# Nanobody design against the amidase AmpD

The site on AmpD (1,6-anhydro-N-acetylmuramyl-L-alanine amidase) posed a problem of mixed chemistry. It consisted mostly of loops, where charged side chains and exposed backbone lay among aromatic and aliphatic groups. A binder had to cover the nonpolar surface while replacing the hydrogen bonds that the polar groups would otherwise make with water. All structures and binding effects described here came from computation, and none was measured.

Target sequence: MTINQHWLTHATRVISPNYDERPDPLDISLIVIHCISLPQSQFGTPYIDQLFCNTLNPDDDPYFKKIYQLTVSAHLLIKRDGNCIQYVPFDKRAWHAGKSTYQGRERCNDFSVGIELEGTETIAYTDAQYDQLKKVIDSLLTHYPKLSKQHITGHSDIAPDRKTDPGSSFDWHRIK

Starting nanobody (VHH) sequence: EVQLVESGGGLVQAGGSLRLSCVASGIDTFFEQVAWYRQPPGNERDWVATISTTYPRYADSVKGRFTVSRDNAKNTLYLQMNSLEPEDTATYYCWDFDDDIWGQGTLVTVSS

Here is the predicted structure of the unmutated complex.
């Protein structure tokens, strides 16, 4: 698995409009792990792509009326079967972290890669997801010199008052 | 400290226009994502429009009537409201997504 012009060669490319320039495109120094399922606890749906591409229809589920207005994205989604979708090239700023702080540094979108795992905070993530996530992390660490295994964290860690993902079901030992 | 202050609300007849402003202080430049929300009397806060660094988005109820824009030199977000209807009556709030900060609001009343 390699990175070409800031895109993973094995990921399906679904281009999100929800990105802009990093203040320093050479400062890619944090990986943030998230989880997502739309509708909640349902997998294999097209709705995550629709959310990140601003095409989510608020009439398709009652919960979507609460979120369809959000202008958000992540760099990657790893689905339950381990298939990887990339929405934003890694040198661009995706809009995934919101109000956040990492080791005293605010605005984590500026310097992080956001990776979504299709799942919930209470259901175990799959072996296929962990296997793919390890490969993705290894590729990122090889390509971006400021990334390291010491700087991989959860959304809950950078926004503890607001977010709880990836939750207690995420086994951090699987990515070491 | 980042602060947002809305202004430009008031009483207007149906079919009229208003321009709202949201001035940010405590930063060198305006935020990457800012939005307008509105809260009709006795109701929940509803999304109106968002402007990112690249493009605007609008709620269906205001599309074609409202225009959001920004002036980074003045750290100001604008909402041009045309063809106003009584159902547009609300307190209008500016919201910075990245810092999760709201303004105090400005009241718009549209009379029939």
């Amino acid at each position: 698995m390699t990175i070409n012009q800031h895109w993973l060669t094995h990921a399906t490319r679904v281009i999100s409009p929800n990105y802009d320039e990093r203040p320093d495109p050479l400062d890619i120094s944090l990986i943030v792990i998230h989880c997502i399922s739309l509708p909640q606890s349902q997998f294999g749906t097209p709705y995550i792509d629709q959310l990140f591409c601003n095409t989510l229809n608020p009439d398709d589920d009652p919960y979507f009326k609460k979120i369809y207005q959000l202008t958000v994205s992540a760099h990657l989604l790893i689905k339950r079967d381990g298939n990887c979708i990339q929405y934003v090239p890694f040198d661009k700023r995706a809009w995934h972290a919101g109000k956040s702080t990492y080791q005293g540094r605010e605005r984590c979108n500026d310097f992080s890669v956001g990776i979504e795992l299709e799942g919930t905070e209470t259901i175990a993530y799959t072996d296929a997801q962990y296997d793919q996530l390890k490969k993705v992390i290894d590729s990122l660490l090889t390509h971006y010199p400021k990334l390291s295994k010491q700087h991989i964290t959860g959304h809950s860690d950078i926004a503890p008052d607001r977010k709880t993902d990836p939750g207690s079901s995420f086994d951090w030992h699987r990515i070491k | 400290e980042v602060q947002l202050v809305e202004s430009g609300g008031g009483l207007v007849q149906a079919g009229g226009s208003l321009r709202l402003s949201c001035v940010a202080s405590g930063i060198d430049t305006f935020f990457e994502q800012v939005a307008w929300y509105r809260q009709p009397p006795g109701n929940e806060r509803d999304w109106v429009a968002t402007i990112s660094t690249t493009y605007p988005r609008y709620a269906d109820s205001v599309k074609g009537r409202f225009t959001v824009s920004r002036d980074n030199a003045k750290n100001t977000l604008y909402l041009q409201m045309n063809s106003l209807e009584p159902e547009d009556t609300a307190t209008y709030y500016c919201w910075d997504f990245d810092d999760d900060i709201w303004g105090q609001g400005t009241l718009v009343t549209v009379s029939s």

Residues are numbered sequentially along each chain, without an antibody numbering scheme. All mutations were in the binder, and each design was compared with its parent sequence, the best one found up to that point.

Design 1. Arg57→Gly was predicted to be severely damaging. In the parent, this CDR2 arginine lay against target Asn54 and hydrogen-bonded to target Thr71 and the backbone of Tyr68 and Gln69. With glycine, no reliable binding pose emerged. Arginine's long reach and multiple hydrogen-bond donors suit exposed backbone carbonyls, so the mutation probably removed an anchor.

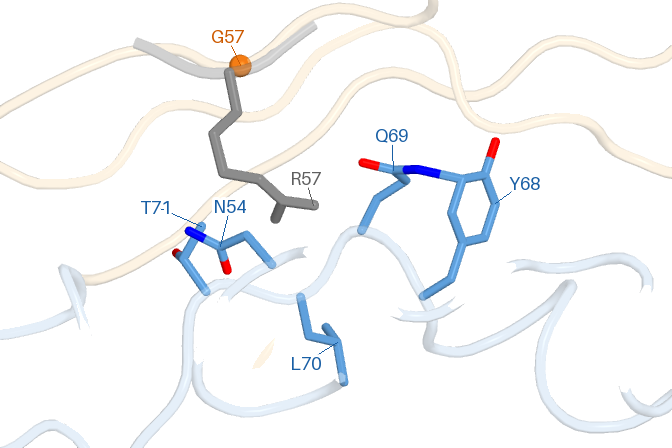
Arg57→Gly beside target Asn54 and Tyr68 to Thr71, with the old side chain in gray, the new residue in orange and target residues in blue. Throughout, dashed lines are the polar contacts of just the one model drawn; the description keeps to bonds found in a majority of the models.

Design 2. Thr54→Asn with Arg57→Lys gave a poorer predicted binder. Binder Thr54, in CDR2, had only grazed the target, and asparagine made no lasting contact. Lysine kept the backbone hydrogen bond to target Tyr68 and rested on Thr71, but lost the bonds to target Gln69 and Thr71. This suggested that a positive charge could not substitute for arginine's broad guanidinium group, although the two mutations were not separated here.

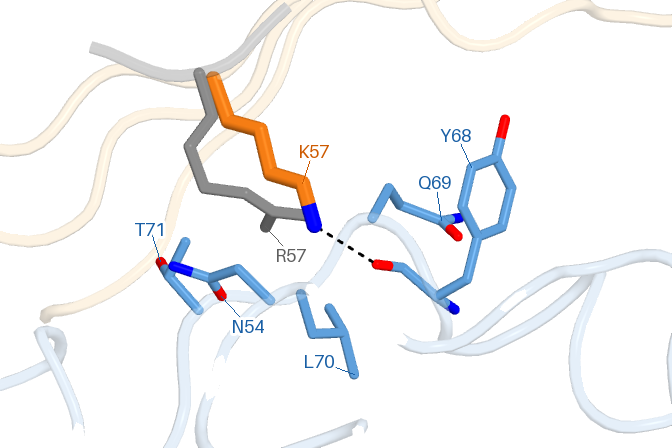
Arg57→Lys with target Asn54, Tyr68, Gln69, Leu70 and Thr71.

Design 3. With Glu32→Tyr and Asp98→Ala, computed binding went down sharply. Glu32 in CDR1 had formed a salt bridge with target Arg93, while also sitting near the like charges of target Asp20 and Asp110. Asp98 in CDR3 had lightly touched target Gly98, Lys99 and Asn109. The variant could not be placed with confidence, and the loss could not be assigned to either mutation.

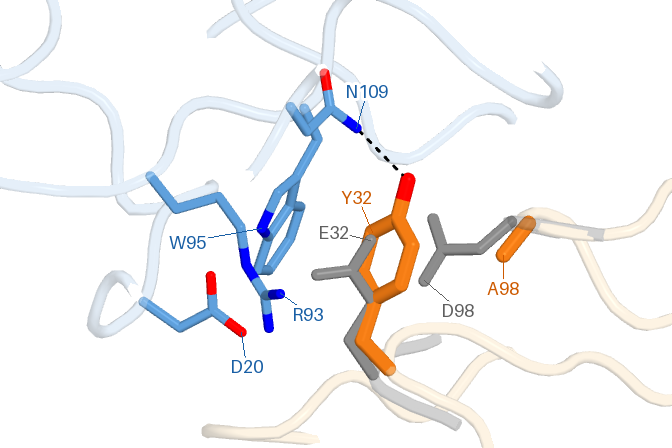
Glu32→Tyr and Asp98→Ala near target Asp20, Arg93, Trp95 and Asn109.

Design 4. Phe31→Leu was predicted to be advantageous. The CDR1 phenylalanine had scarcely reached target Arg107, whereas leucine packed against it, perhaps because the smaller, branched side chain fitted better there. Binder Thr29 also gained a hydrogen bond to target Arg107, and framework Tyr37 gained one to target Gln69, although binder Glu32 stopped packing against target Arg93. This design became the parent sequence.

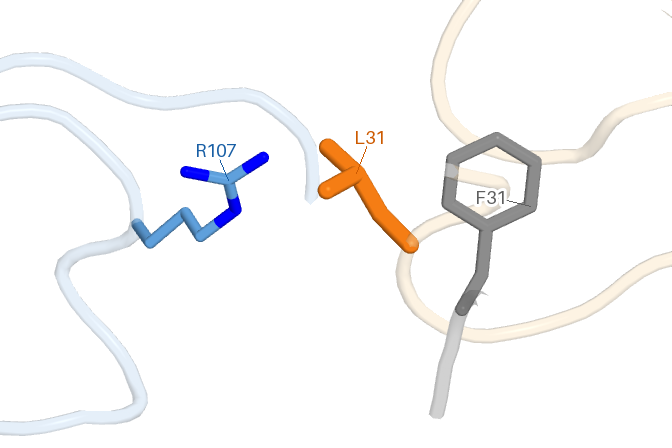
Phe31→Leu next to target Arg107.

Design 5. The combination of Thr53→Val, Asp98→Tyr and Asp99→Ser was expected to be a weaker binder. Valine still touched target Asp20 but lacked the hydroxyl with which threonine had hydrogen-bonded to it. Ser99 gave up the CDR3 salt bridge to target Lys99. Tyr98 added packing against target Gly98, Lys99 and Arg107, which apparently did not make up for the lost polar interactions.

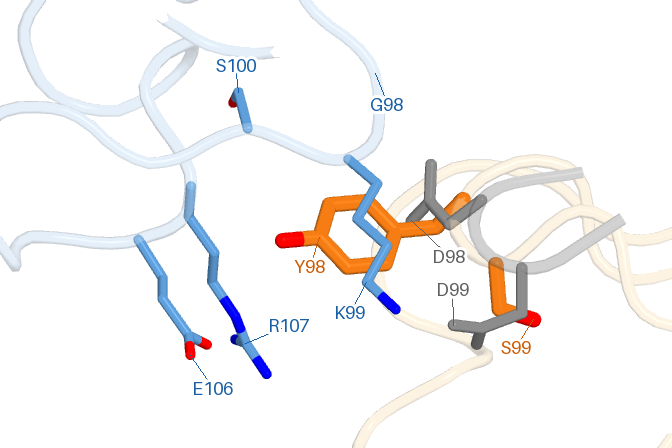
Asp98→Tyr and Asp99→Ser with target Gly98, Lys99, Ser100, Glu106 and Arg107.

Design 6. Thr54→Asn alone was predicted to be tolerated, with no clear gain or loss. Threonine had brushed target Tyr19, Asp20 and Trp95, and asparagine had no persistent partner. Neighboring binder residues picked up contacts with target Gln69 and Thr71, but the parent was kept. The result pointed to Arg57→Lys as the likelier cause of the decline in design 2.

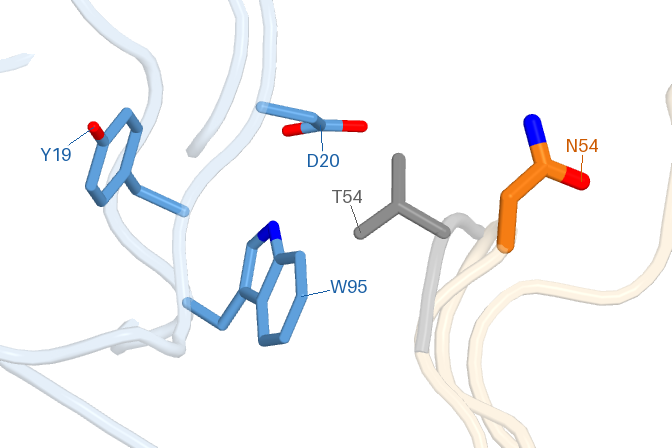
Thr54→Asn near target Tyr19, Asp20 and Trp95.

Design 7. Computed binding went down with Glu32→Phe and Asp99→Leu. Phenylalanine lay against target Arg93 and Trp95, replacing a salt bridge to Arg93 and a hydrogen bond to target Asn109. Leucine lost the salt bridge to target Lys99 and made only glancing contact, and binder Thr29 lost its bond to target Arg107. Exchanging acids for hydrophobic groups seemed a poor match for these basic residues.

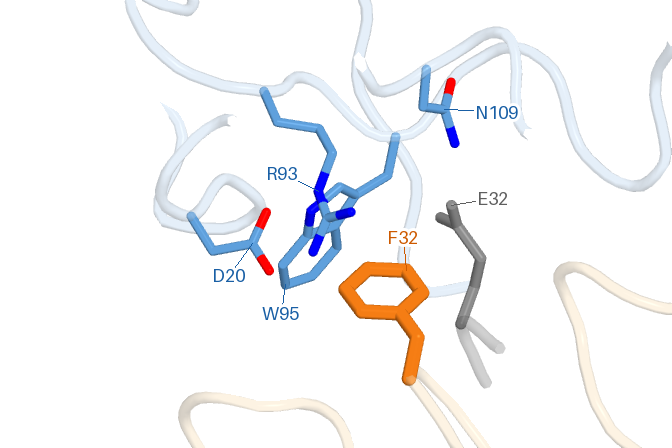
Glu32→Phe among target Asp20, Arg93, Trp95 and Asn109.

Design 8. Thr50→Asn, Arg57→Ser and Asp99→Asn together made a far poorer predicted binder, for which no dependable pose was found. Thr50 in CDR2 had been only marginally in contact with target Gln69 and Thr71. Serine was too short to reproduce arginine's bonds to the backbone of target Tyr68, Gln69 and Leu70, and Asn99 lacked the charge to pair with target Lys99. Losing Arg57 might have been sufficient, given design 1.

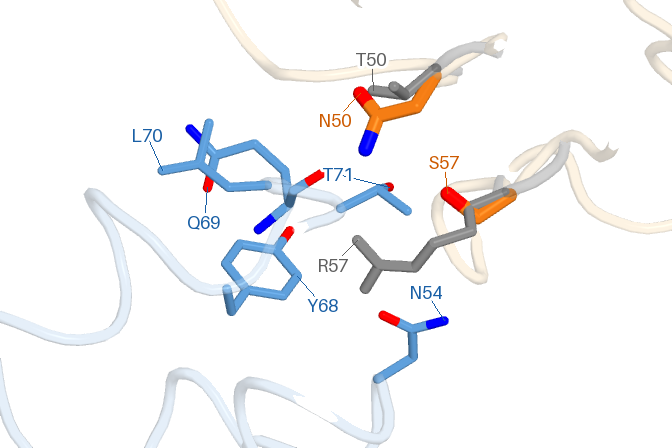
Arg57→Ser and Thr50→Asn, laid onto the parent's pose, with target Asn54 and Tyr68 to Thr71.

Design 9. With Thr53→Ser and Tyr55→Leu, the nanobody was expected to be a stronger binder. Serine preserved the hydrogen bond to target Asp20 and also touched target Trp95. Tyr55 had packed against target Pro17, and leucine extended this contact to target Asn18 and Trp95. Binder Ser52 also settled against target Thr71. The smaller side chains may have let CDR2 fit more closely around the tryptophan, though neither was tested alone. Both were carried into the new parent sequence.

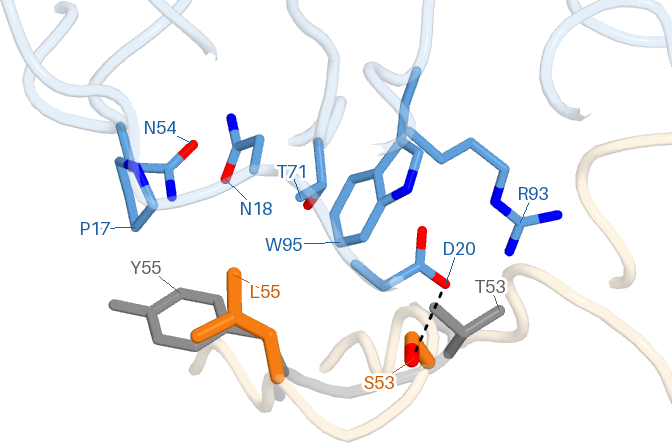
Tyr55→Leu and Thr53→Ser with target Pro17, Asn18, Asp20, Thr71 and Trp95.

Design 10. Val34→Leu with Ser52→Tyr left computed binding about the same. Neither residue at CDR1 position 34 held a contact with the target. Tyr52 retained serine's packing against target Thr71 and Trp95 and reached target Asn109 with a hydrogen bond, while binder Asp98 gained a bond to the backbone of target Lys99. The extra bonds brought no evident benefit, and the parent stayed.

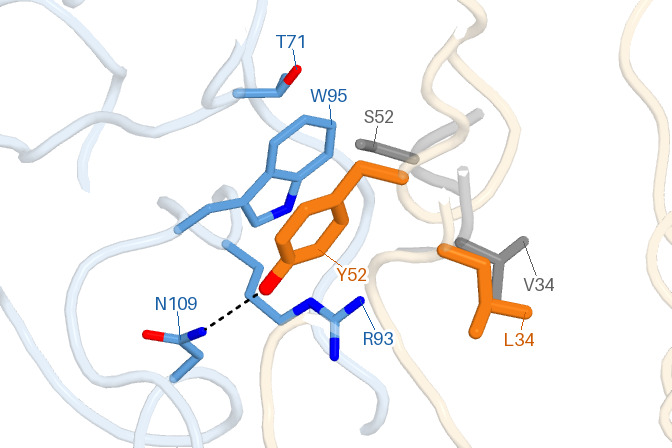
Ser52→Tyr and Val34→Leu with target Thr71, Arg93, Trp95 and Asn109.

Design 11. On its own, Ser52→Tyr was predicted to be neutral. The same bonds to target Asn109 and Lys99 appeared, while binder Ser53 lost its packing against target Trp95. There was evidently room for a ring at position 52, but new hydrogen bonds may do little more than repay the cost of displacing water. The parent was again unchanged.

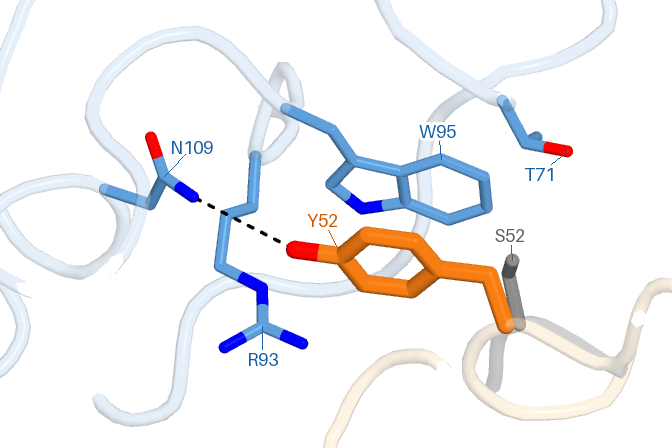
Ser52→Tyr beside target Thr71, Arg93, Trp95 and Asn109.

Design 12. Computed binding went up with Thr29→Val, Ser52→Tyr and Phe97→Tyr. Valine gave up the CDR1 hydrogen bond to target Arg107, Tyr52 packed against target Trp95, and Tyr97 in CDR3 lay on target Leu70 as phenylalanine had. Binder Asp98 gained packing against target Gly98 and a backbone bond to target Lys99, while binder Glu32 lost salt bridges to target Arg93 and Arg107. These contacts did not readily explain the gain. Since Ser52→Tyr alone had been neutral, the other mutations or the combination probably mattered. All three entered the parent sequence.

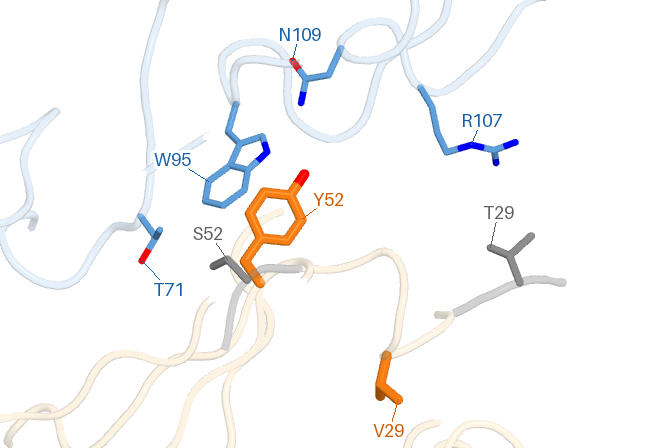
Ser52→Tyr and Thr29→Val with target Thr71, Trp95, Arg107 and Asn109.

Design 13. The pair Tyr52→Leu and Arg57→Val was predicted to be highly damaging, and the model yielded no trustworthy pose. The parent's tyrosine had covered target Trp95, and its arginine had hydrogen-bonded along target Tyr68 to Thr71. Valine's side chain can donate no hydrogen bonds, making it the likelier cause, although a contribution from Leu52 could not be excluded.

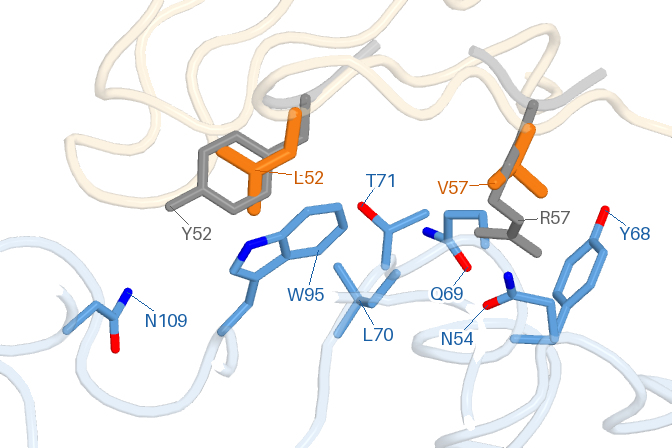
Arg57→Val and Tyr52→Leu with target Asn54, Tyr68 to Thr71, Trp95 and Asn109.

Design 14. Glu32→Asn and Thr54→Asn were predicted to be tolerated, leaving the design level with its parent, which was retained. Neither original residue had a stable target contact by this stage, and of the replacements only Asn32 even skimmed the target, at Arg107. Binder Asp98 lost its contacts with target Gly98 and Lys99 at no apparent cost, suggesting that they were secondary.

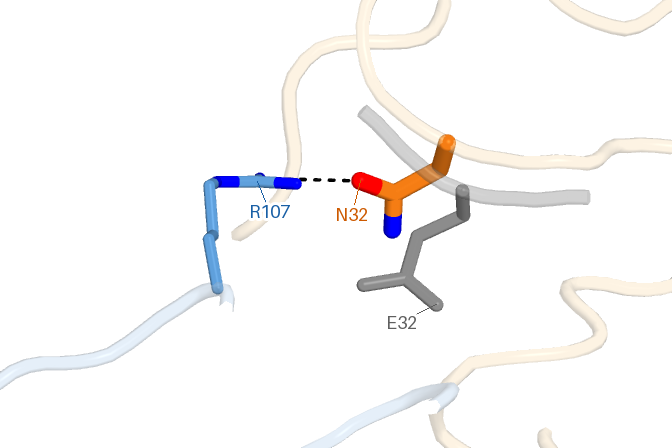
Glu32→Asn near target Arg107.

Design 15. Ser53→Thr with Leu55→Phe was expected to be a weaker binder. Threonine stayed against target Trp95 but lost the hydrogen bond and packing with target Asp20. Phenylalanine touched target Pro17 and Thr71 as well as Trp95, and binder Thr50 gained a backbone bond to target Gln69. Because Thr53 had bonded to Asp20 in earlier parents, the bulkier pair may have shifted the loop in this setting.

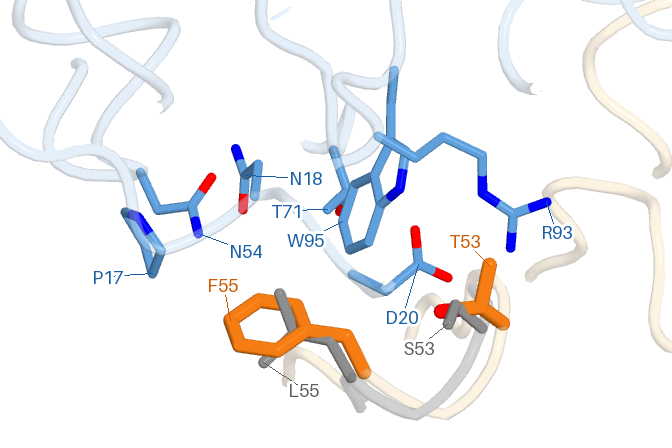
Leu55→Phe and Ser53→Thr with target Pro17, Asn18, Asp20, Thr71 and Trp95.

Design 16. Computed binding went down steeply with Tyr52→Gly, Leu55→Val and Arg57→Pro. Gly52 and Val55 no longer packed against target Trp95, and proline kept only a contact with target Thr71, without any of arginine's hydrogen bonds. The binder moved to a different pose, in which its Ser53 bonded to the backbone of target Pro17 instead of to Asp20. Binder Glu32 regained a salt bridge to target Arg93, but that seemed small compensation for so much lost CDR2 contact.

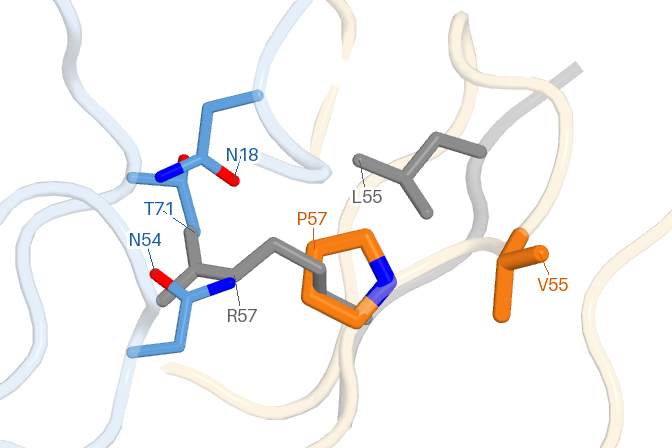
Arg57→Pro and Leu55→Val, with the parent binder laid onto the new pose, near target Asn18, Asn54 and Thr71.

The best design overall was design 12, which carried Thr29→Val, Phe31→Leu, Ser52→Tyr, Thr53→Ser, Tyr55→Leu and Phe97→Tyr. It was a much better predicted binder than the starting nanobody, and its interface was modelled with confidence.

Final sequence: EVQLVESGGGLVQAGGSLRLSCVASGIDVFLEQVAWYRQPPGNERDWVATIYSTLPRYADSVKGRFTVSRDNAKNTLYLQMNSLEPEDTATYYCWDYDDDIWGQGTLVTVSS

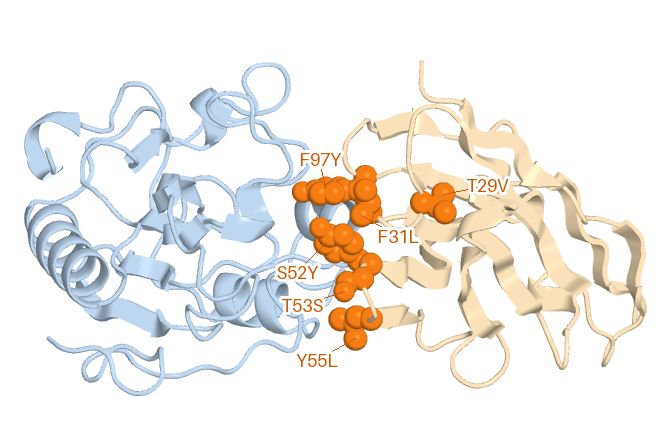
The final complex, with the target in pale blue, the binder in pale orange and the side chains that differ from the start as orange spheres.

Above all, the predictions favored arginine at binder position 57, donating hydrogen bonds to the target loop from Tyr68 to Thr71. Every design that replaced it fared worse, even the one with lysine. Binder Gln33, framework Tyr37 and Trp47, and the CDR3 aromatics Trp95 and Tyr97 surrounded the same loop. Around target Trp95, the favored arrangement was Tyr52 and Leu55 for packing, with a small hydroxyl-bearing residue at 53 bonded to target Asp20. An acid at binder position 99 suited target Lys99, although it was never mutated alone, and leucine was preferred to phenylalanine at binder position 31. Binder positions 34 and 54 accepted the conservative changes tried, as did position 32 once its salt bridges had gone. The predictions argued against trading polar interactions with the target's backbone, Asp20 or Lys99 for additional nonpolar bulk.